# Designing a minibinder against a Cyclobacteriaceae DUF4174 protein

The binder covers three stretches of this DUF4174 domain-containing protein from Cyclobacteriaceae: a greasy N-terminal helix, a loop with a tryptophan among charged residues, and a helix near the C-terminus. All structures and binding outcomes here come from computer prediction, with nothing measured.

Target sequence: MNFLIPLLMVLSLDISQPKGLKDFRWEKRILLFFDCSEDSCVDFKEYESKISERKLLIVRFEGQNLVQNSEEIDLEKDSFLKVKNKEKGGSQWYLIGLDGGVKASGKQSEFDWDWIFRKIDSMPMRQSEIRIGVKN

Starting binder, 88 residues: SEKNFEKFFKAVIKALKKGDPDLLETAAADALETADKKEEKVMKMVMKFVTNNREILKAAVKKMSKKELEKQRKEFLKIMRAAVKLIP

The predicted pose of the binder on its target:
């Protein structure tokens, strides 16, 4: 045990693999869509600056098919699909925080970009990022 | 920066013992605010490891004596210093 934690940290620097949900912990927030309208690319384009500023990865599925990935990162799809499978009935969108927790979810009719941005802005890490960004 | 790493370690141990994700996020925010770019990268790797192995690490930490925790702290600081040097 005493040496496994340090060794795992060093080994993580050298591994290049398709990224699953756990690989984004403390790197990206994730907005995950299931079976939503295809117009999200147009909405996504209008919000690119706000999305990038908040380190928000957009991932969209139709059925089990990955149809949108905002950062063109090679993704391990099963870990993302499991988010929907854990919830009875399921939601069409999930906001996943830096800690991997689902912070909000809902149907497509309930989705609102400005509300999502306000939700993210209420989080301690987002407030810290804003303070650090002011120093630039 | 060794002082920042020590504060970070203590906050992470506290958050693990309590099983409180909000404490962990606050610890991350506090530590990363004063970290340089290399330290930030290493701290995020640690946070990712901790978050992804939370239950195992919580169980291990709860069984550790004060002496064992002090040994882990010293090893943690040593590895953090080494890992920062490896960041290009």
């Amino acid at each position: 045990m005493n040496f496994l934690i340090p060794l795992l940290m060093v080994l993580s620097l050298d591994i290049s693999q398709p990224k699953g949900l756990k690989d984004f912990r403390w790197e990206k927030r994730i907005l995950l869509f299931f079976d939503c309208s295809e117009d999200s690319c147009v909405d996504f384009k209008e919000y690119e600056s706000k999305i990038s500023e908040r380190k928000l990865l957009i991932v969209r599925f139709e059925g089990q098919n990955l149809v949108q990935n905002s950062e063109e990162i090679d993704l391990e799809k099963d870990s993302f699909l499991k988010v929907k499978n854990k919830e009875k009935g399921g939601s069409q969108w999930y906001l996943i925080g830096l800690d991997g927790g689902v912070k909000a979810s809902g149907k497509q009719s309930e989705f609102d970009w400005d509300w999502i941005f306000r939700k993210i802005d209420s989080m301690p890490m987002r407030q810290s990022e804003i303070r650090i960004g002011v120093k630039n | 920066s060794e002082k920042n790493f020590e504060k970070f370690f203590k906050a992470v141990i506290k958050a693990l013992k309590k099983g409180d994700p909000d404490l962990l996020e606050t610890a991350a925010a506090d530590a990363l605010e004063t970290a340089d770019k290399k330290e930030e990268k290493v701290m995020k790797m640690v946070m990712k490891f901790v978050t992804n192995n939370r239950e195992i690490l919580k169980a291990a930490v709860k069984k550790m004596s004060k002496k064992e925790l002090e040994k882990q702290r010293k090893e943690f600081l040593k590895i953090m210093r080494a890992a920062v040097k490896l960041i290009p």

Each design is made from, and compared with, the best one so far, which I call the template. Mutated residues always belong to the binder, and their contact partners to the target.

## Helix 2 and the Trp26 region

P21M replaces a helix 2 proline that only grazes target Asp99. After P21M, the binder is predicted to gain affinity, and this becomes the template. Methionine hardly reaches Asp99 either, so contacts don't explain the gain, though removing proline may steady the helix.

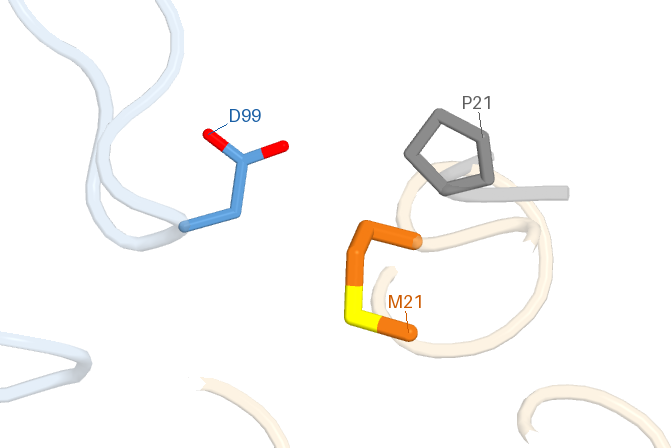
P21M beside target Asp99, with the old side chain gray, the new one orange and target residues blue. Here and below, any dashes link polar atoms that lie close in one sampled model; the text counts only contacts that most of the models share.

M21A+E25I+K48E changes that methionine and two well-connected residues. Glu25 lies against target Trp26, Pro124 and Met125, near Asp99, and hydrogen bonds to the Met125 backbone. Lys48 bonds to the target's Asp23 backbone and touches Arg25. The model reports severely impaired binding, with no reliable placement of the binder. Isoleucine cannot make Glu25's hydrogen bond, and Glu48 may repel Asp23, but these effects can't be separated.

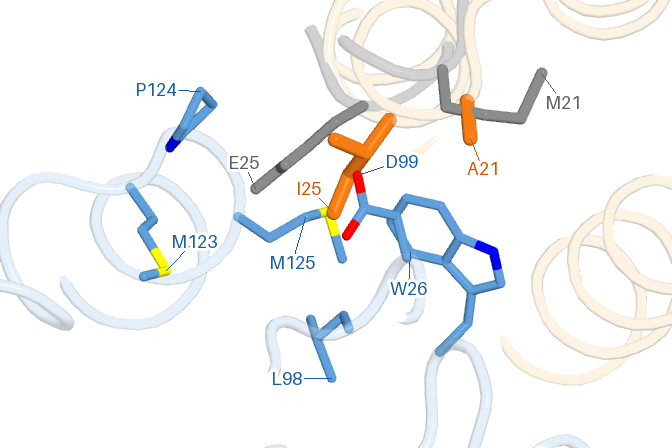
E25I and M21A laid onto the earlier design's pose, near target Trp26, Asp99, Pro124 and Met125.

E25V+K48E+M64R alters the same charged pair, plus a loop methionine resting on target Phe3. Here the predicted binding verdict is strongly unfavorable. Again the complex is uncertain, which casts suspicion on the shared positions, 25 and 48, without clearing Arg64.

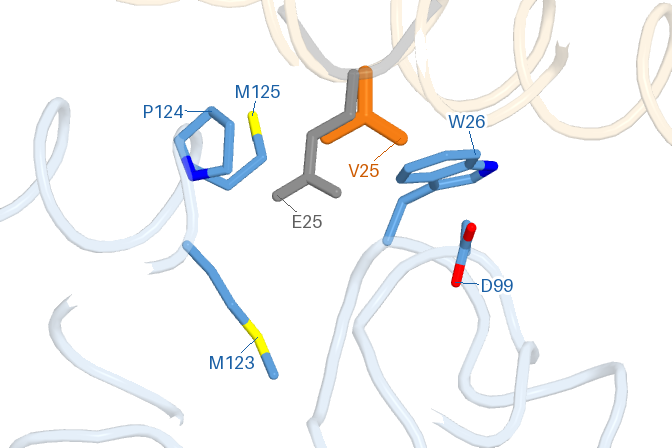
E25V with target Trp26, Asp99, Pro124 and Met125.

## Helices 3 and 4 along the target's N-terminal region

K44G+M45A trims Lys44, which touches target Trp26 and sits near the like charge of Lys55, and Met45, which touches Leu11. This variant may well bind less tightly than the template, according to the prediction. The pose shifts, Gly44 nearly loses Trp26, Ala45 meets Val10, and the binder gives up contacts with target Leu7 and Phe3. Lost packing and glycine's tendency to loosen helices are both plausible causes.

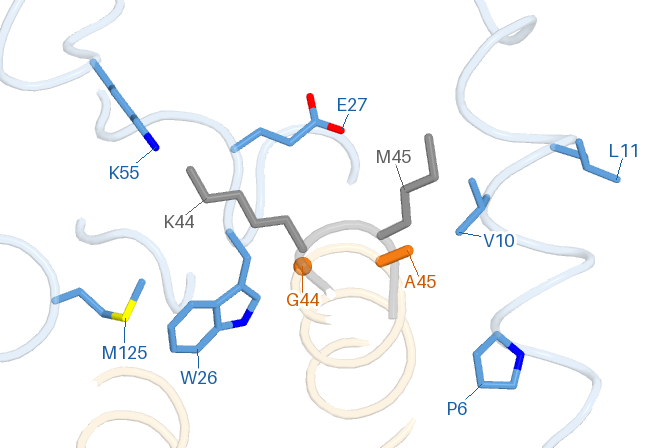
K44G and M45A among target Val10, Leu11, Trp26 and Lys55.

N52V removes an asparagine that touches target Lys22 and hydrogen bonds to its backbone. Against the template, it likely loses on predicted binding. Valine only brushes Arg25, and binder Lys48 also loses its bond to Asp23. This charged spot seems to need a polar partner.

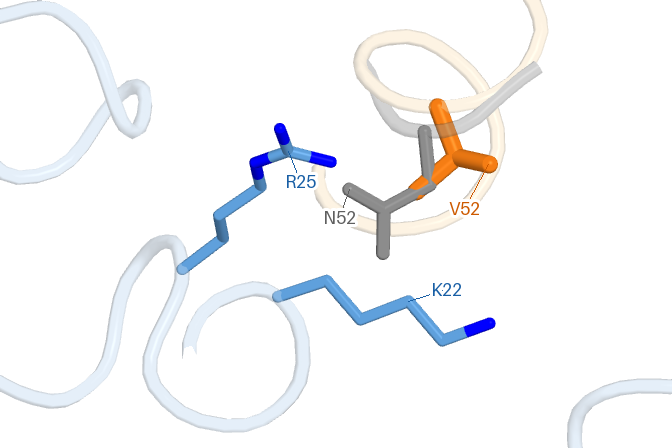
N52V beside target Lys22 and Arg25.

Q72M swaps a helix 4 glutamine that hydrogen bonds to target Asn2 and lies against Phe3 and Leu4. The computed verdict is essentially unchanged binding. Methionine finds no lasting partner, so the glutamine's contacts appear to be worth little.

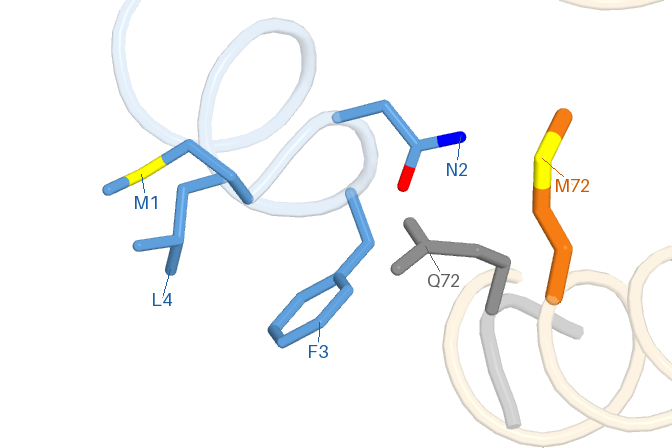
Q72M near target Asn2, Phe3 and Leu4.

## Around Trp26 and its charged neighbors

A28V+K44R enlarges Ala28, which just reaches target Met125, and exchanges the lysine lying on Trp26. After these mutations, the binder is expected to gain affinity, and both enter the template. Val28 contacts Trp26 and Met125, while Arg44 hydrogen bonds to the Trp26 backbone, though it remains near Lys55. A snugger fit around the tryptophan probably helps, and either mutation could be responsible.

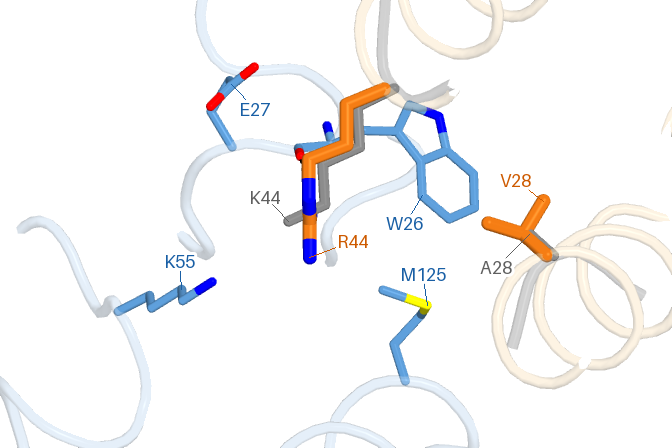
A28V and K44R around target Trp26, Glu27, Lys55 and Met125.

L32F+E40A+N52E changes Leu32 on target Met125, Glu40, which has no regular partner, and Asn52 on Lys22. The model predicts improved binding, so all three are carried forward. Phe32 stays on Met125, Ala40 remains out of contact, and Glu52 forms salt bridges with Lys22 and Arg25. Nearby, binder Leu24 and Arg44 now lean on Trp26, although Arg44 loses its backbone bond. Charge pairing is an appealing explanation, but N52E is never tested alone.

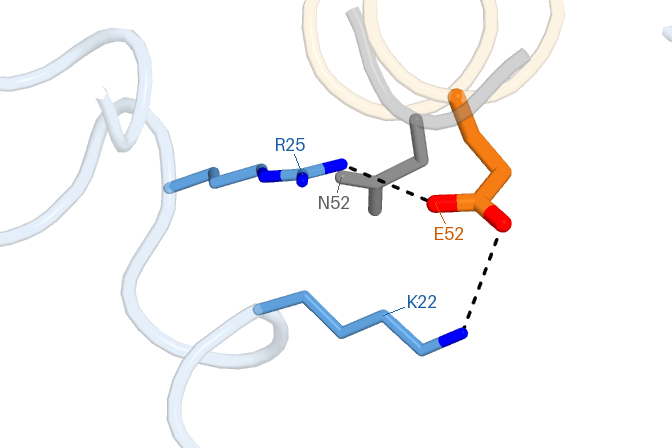
N52E with target Lys22 and Arg25.

R44K+E52D keeps both charges on shorter side chains. In this template, Arg44 touches target Trp26 and pairs with Glu27, while Glu52 bridges Lys22 and Arg25. The predicted verdict on binding is unfavorable. Lys44 keeps Trp26 but trades the Glu27 salt bridge for proximity to Lys55, and Asp52 holds only Arg25. Reach seems to matter as well as charge.

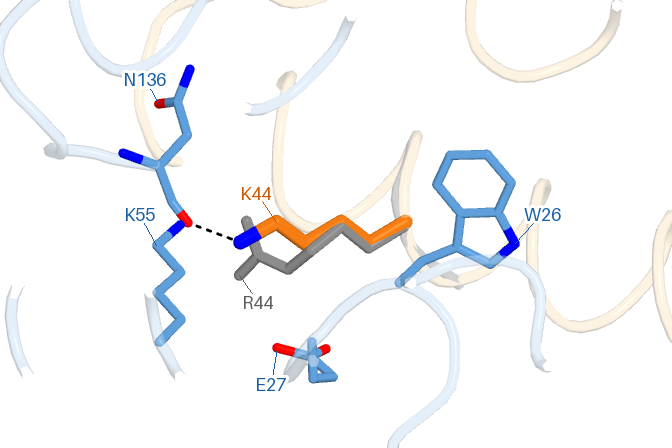
R44K near target Trp26, Glu27 and Lys55.

L24E+E75R puts an acid in place of the leucine on target Trp26 and reverses the charge of Glu75, which touches Leu4. As modelled, this variant may well bind less tightly than the template. Glu24 has no stable contact, Arg75 only skims Asn2 and Leu4, and binder Glu52 loses its bridge to Arg25. Uncovering the tryptophan may be part of the cost.

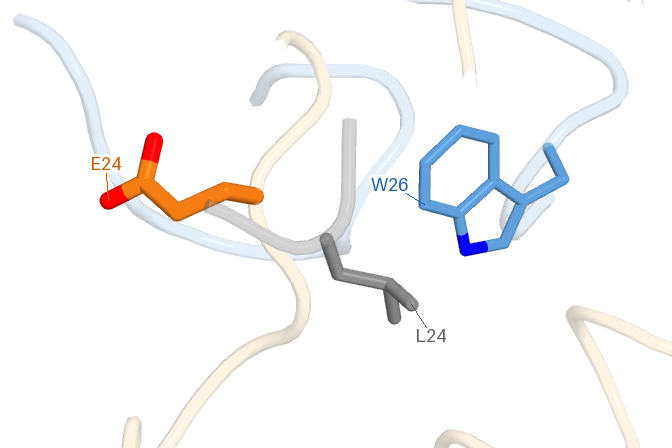
L24E beside target Trp26.

T26E+Q72M changes binder Thr26, in faint contact with target Pro124, and Gln72, now resting on Phe3. Against the template, the pair likely ties on predicted binding. Glu26 settles against Pro124 and Met72 keeps Phe3, suggesting that both positions have some latitude.

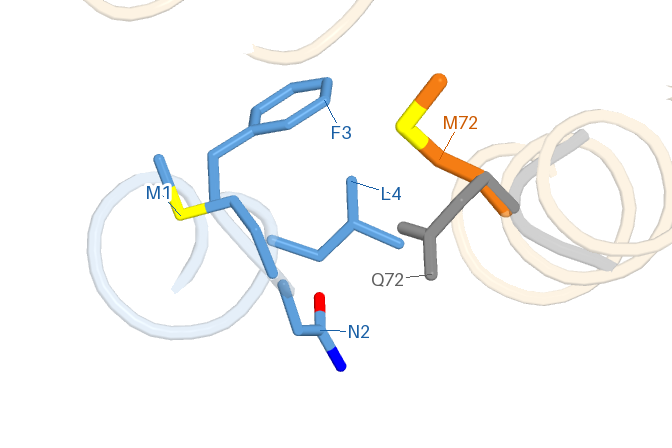
Q72M beside target Phe3 and its neighbors Met1, Asn2 and Leu4.

## The Met125 patch and the N-terminal helix

E25K+V46I reverses the charge of the glutamate bonded to the target's Met125 backbone and enlarges a valine touching Leu7. The computed verdict is greatly reduced binding, with no trustworthy pose. Lysine might look a better neighbor for target Asp99, but it cannot accept a hydrogen bond from a backbone amide. Crowding by Ile46 could also contribute.

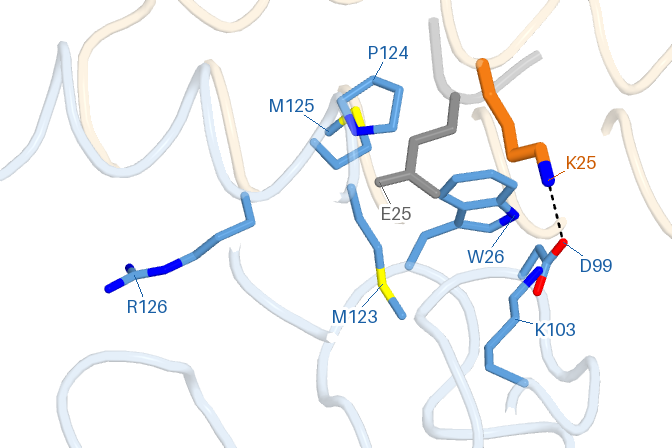
E25K among target Trp26, Asp99, Lys103, Pro124 and Met125.

M45K puts a charge where methionine touches target Leu11. After this mutation, predicted affinity stays about level with the template. Lys45 only grazes Val10, and binder Ile79 loses Leu8. The Leu11 contact looks dispensable, which hints that Gly44 is the costlier half of K44G+M45A.

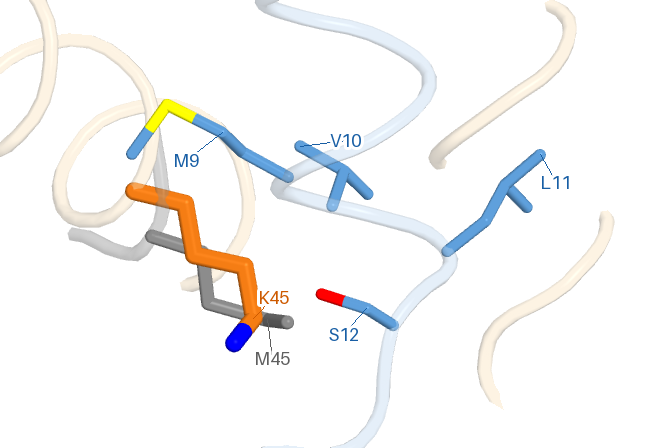
M45K near target Val10 and Leu11.

V28A+R44K+E52D shortens Val28 on target Trp26, Arg44 on Trp26 and Glu27, and Glu52 between Lys22 and Arg25. The model returns heavily impaired binding. Ala28 still touches Trp26 and Lys44 pairs with Glu27, but Asp52 makes no salt bridge. Binder Leu24 also leaves Trp26, and Lys48 loses its bond to Asp23. The drop exceeds that for R44K+E52D, suggesting that valine's bulk supports this region, at least in that background.

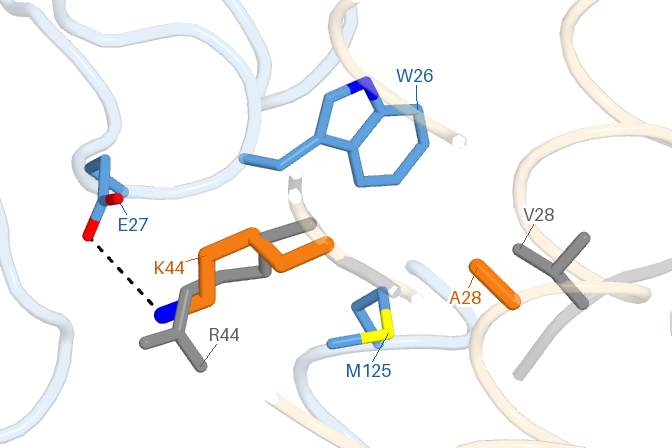
V28A and R44K around target Trp26, Glu27 and Met125.

L24A+L57R+I79G removes hydrophobic side chains from target Trp26 (Leu24), Phe3 (Leu57), and Leu4 and Leu8 (Ile79). The binding prediction is unfavorable. The pose moves, and although Arg57 still touches Phe3, Ala24 and Gly79 have only glancing contacts with Trp26 and Leu7, respectively. Reduced hydrophobic burial is a reasonable inference, though no single site can be blamed.

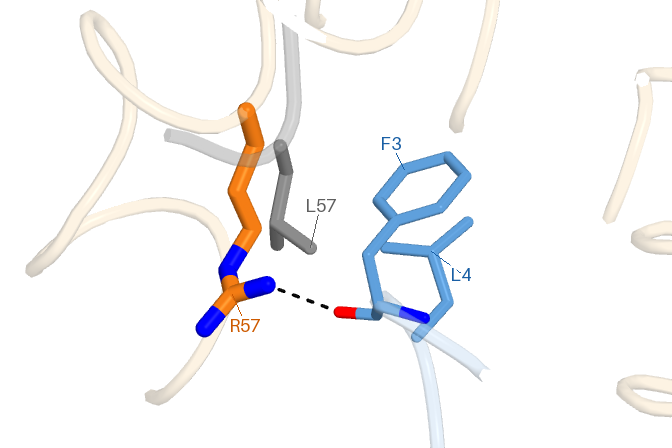
L57R beside target Phe3 and Leu4.

L24D+V42I changes the leucine on target Trp26 again, along with a valine at the fringe of Leu11. This variant may well bind less tightly than the template, going by the model. Ile42 stays peripheral, while Asp24 leaves the tryptophan and faintly contacts the like-charged Asp99. Every Leu24 replacement tried weakens the Trp26 contact and fares worse, though always alongside other mutations.

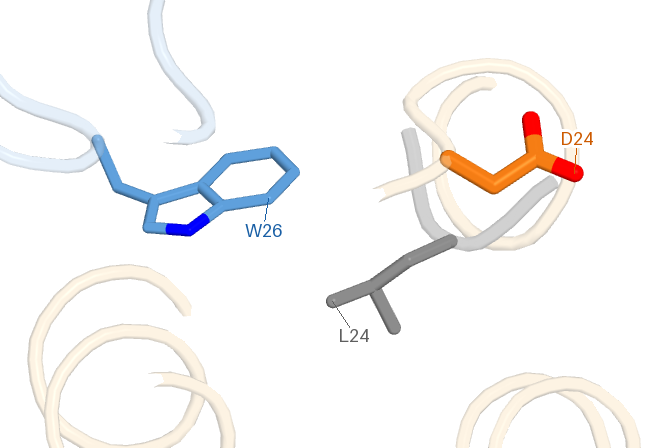
L24D next to target Trp26.

F49Y+K66D adds a hydroxyl to the ring lying on target Pro6, Leu7 and Val10, and reverses the charge of Lys66, which has no lasting contact. Against the template, it likely ties on computed binding. Tyr49 now touches Leu4 and Pro6 and hydrogen bonds to the Phe3 backbone, while Asp66 stays clear. The new bond may simply offset the lost packing.

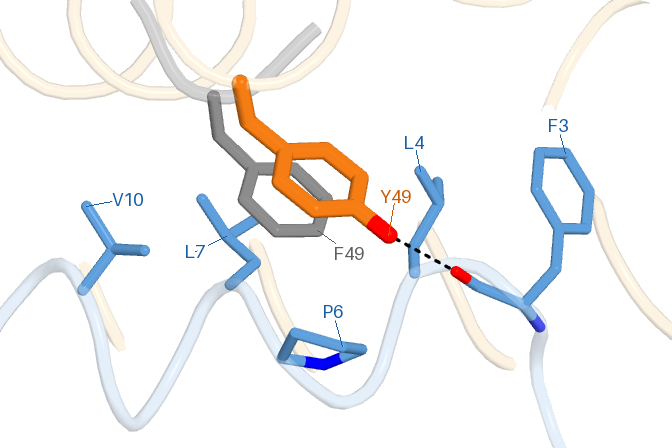
F49Y along target Phe3, Leu4, Pro6, Leu7 and Val10.

E25I+A29I+E33L makes helix 2 greasier. It replaces Glu25 at the target's Met125 backbone, Ala29 against Pro124, and Glu33, which pairs with Arg131 and touches Ser128 and Ile132. The predicted verdict is sharply reduced binding, and the binder cannot be placed with confidence. Lost polar anchors and crowding at Pro124 are both possible reasons.

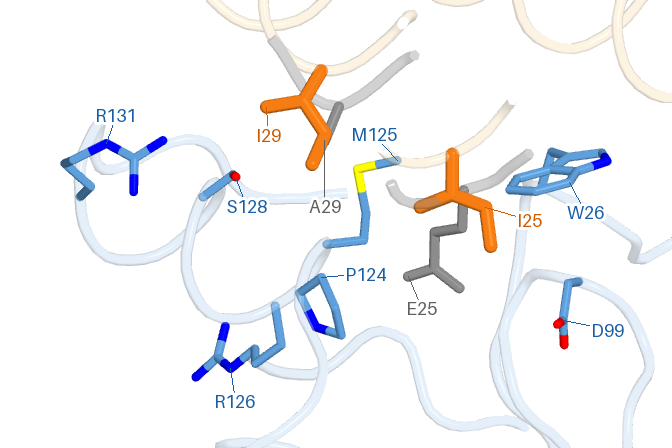
E25I and A29I near target Trp26, Pro124, Met125 and Arg131.

## The whole interface

The best design is the template reached with L32F+E40A+N52E, which also carries P21M and A28V+K44R. It has a confidently modelled interface and is predicted to bind far better than the start.

Final sequence: SEKNFEKFFKAVIKALKKGDMDLLETAVADAFETADKKEAKVMRMVMKFVTENREILKAAVKKMSKKELEKQRKEFLKIMRAAVKLIP

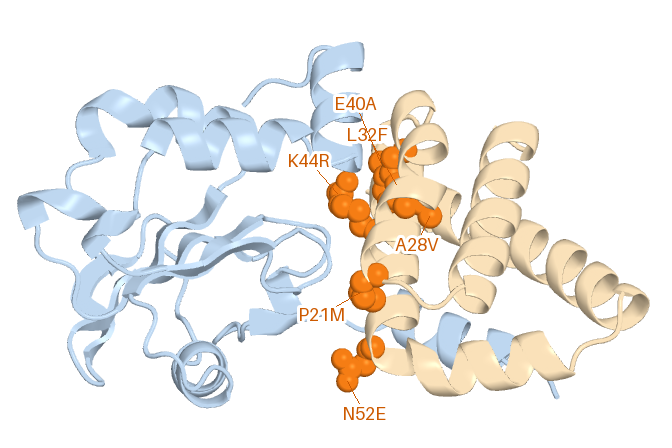
The final complex, with the target pale blue, the binder pale orange and side chains that differ from the start as orange spheres.

The predictions favor enclosing target Trp26 with binder Leu24, Val28, Met47 and a long Arg44 that also reaches Glu27. They favor keeping Glu25 at the target's Met125 backbone: every design replacing it loses its pose, although each carries other mutations too. Binder position 52 suits an acid long enough to reach both Lys22 and Arg25. Binder Lys48 and Glu33 supply further polar contacts, with their individual worth untested.

Along the target's N-terminal helix, the favored designs keep hydrophobic side chains at binder positions 46, 57 and 79 and an aromatic ring at 49, while 45 and 72 are more forgiving. The predictions argue against proline at 21, acids or alanine at 24, valine or aspartate at 52, and trimming interface residues to glycine.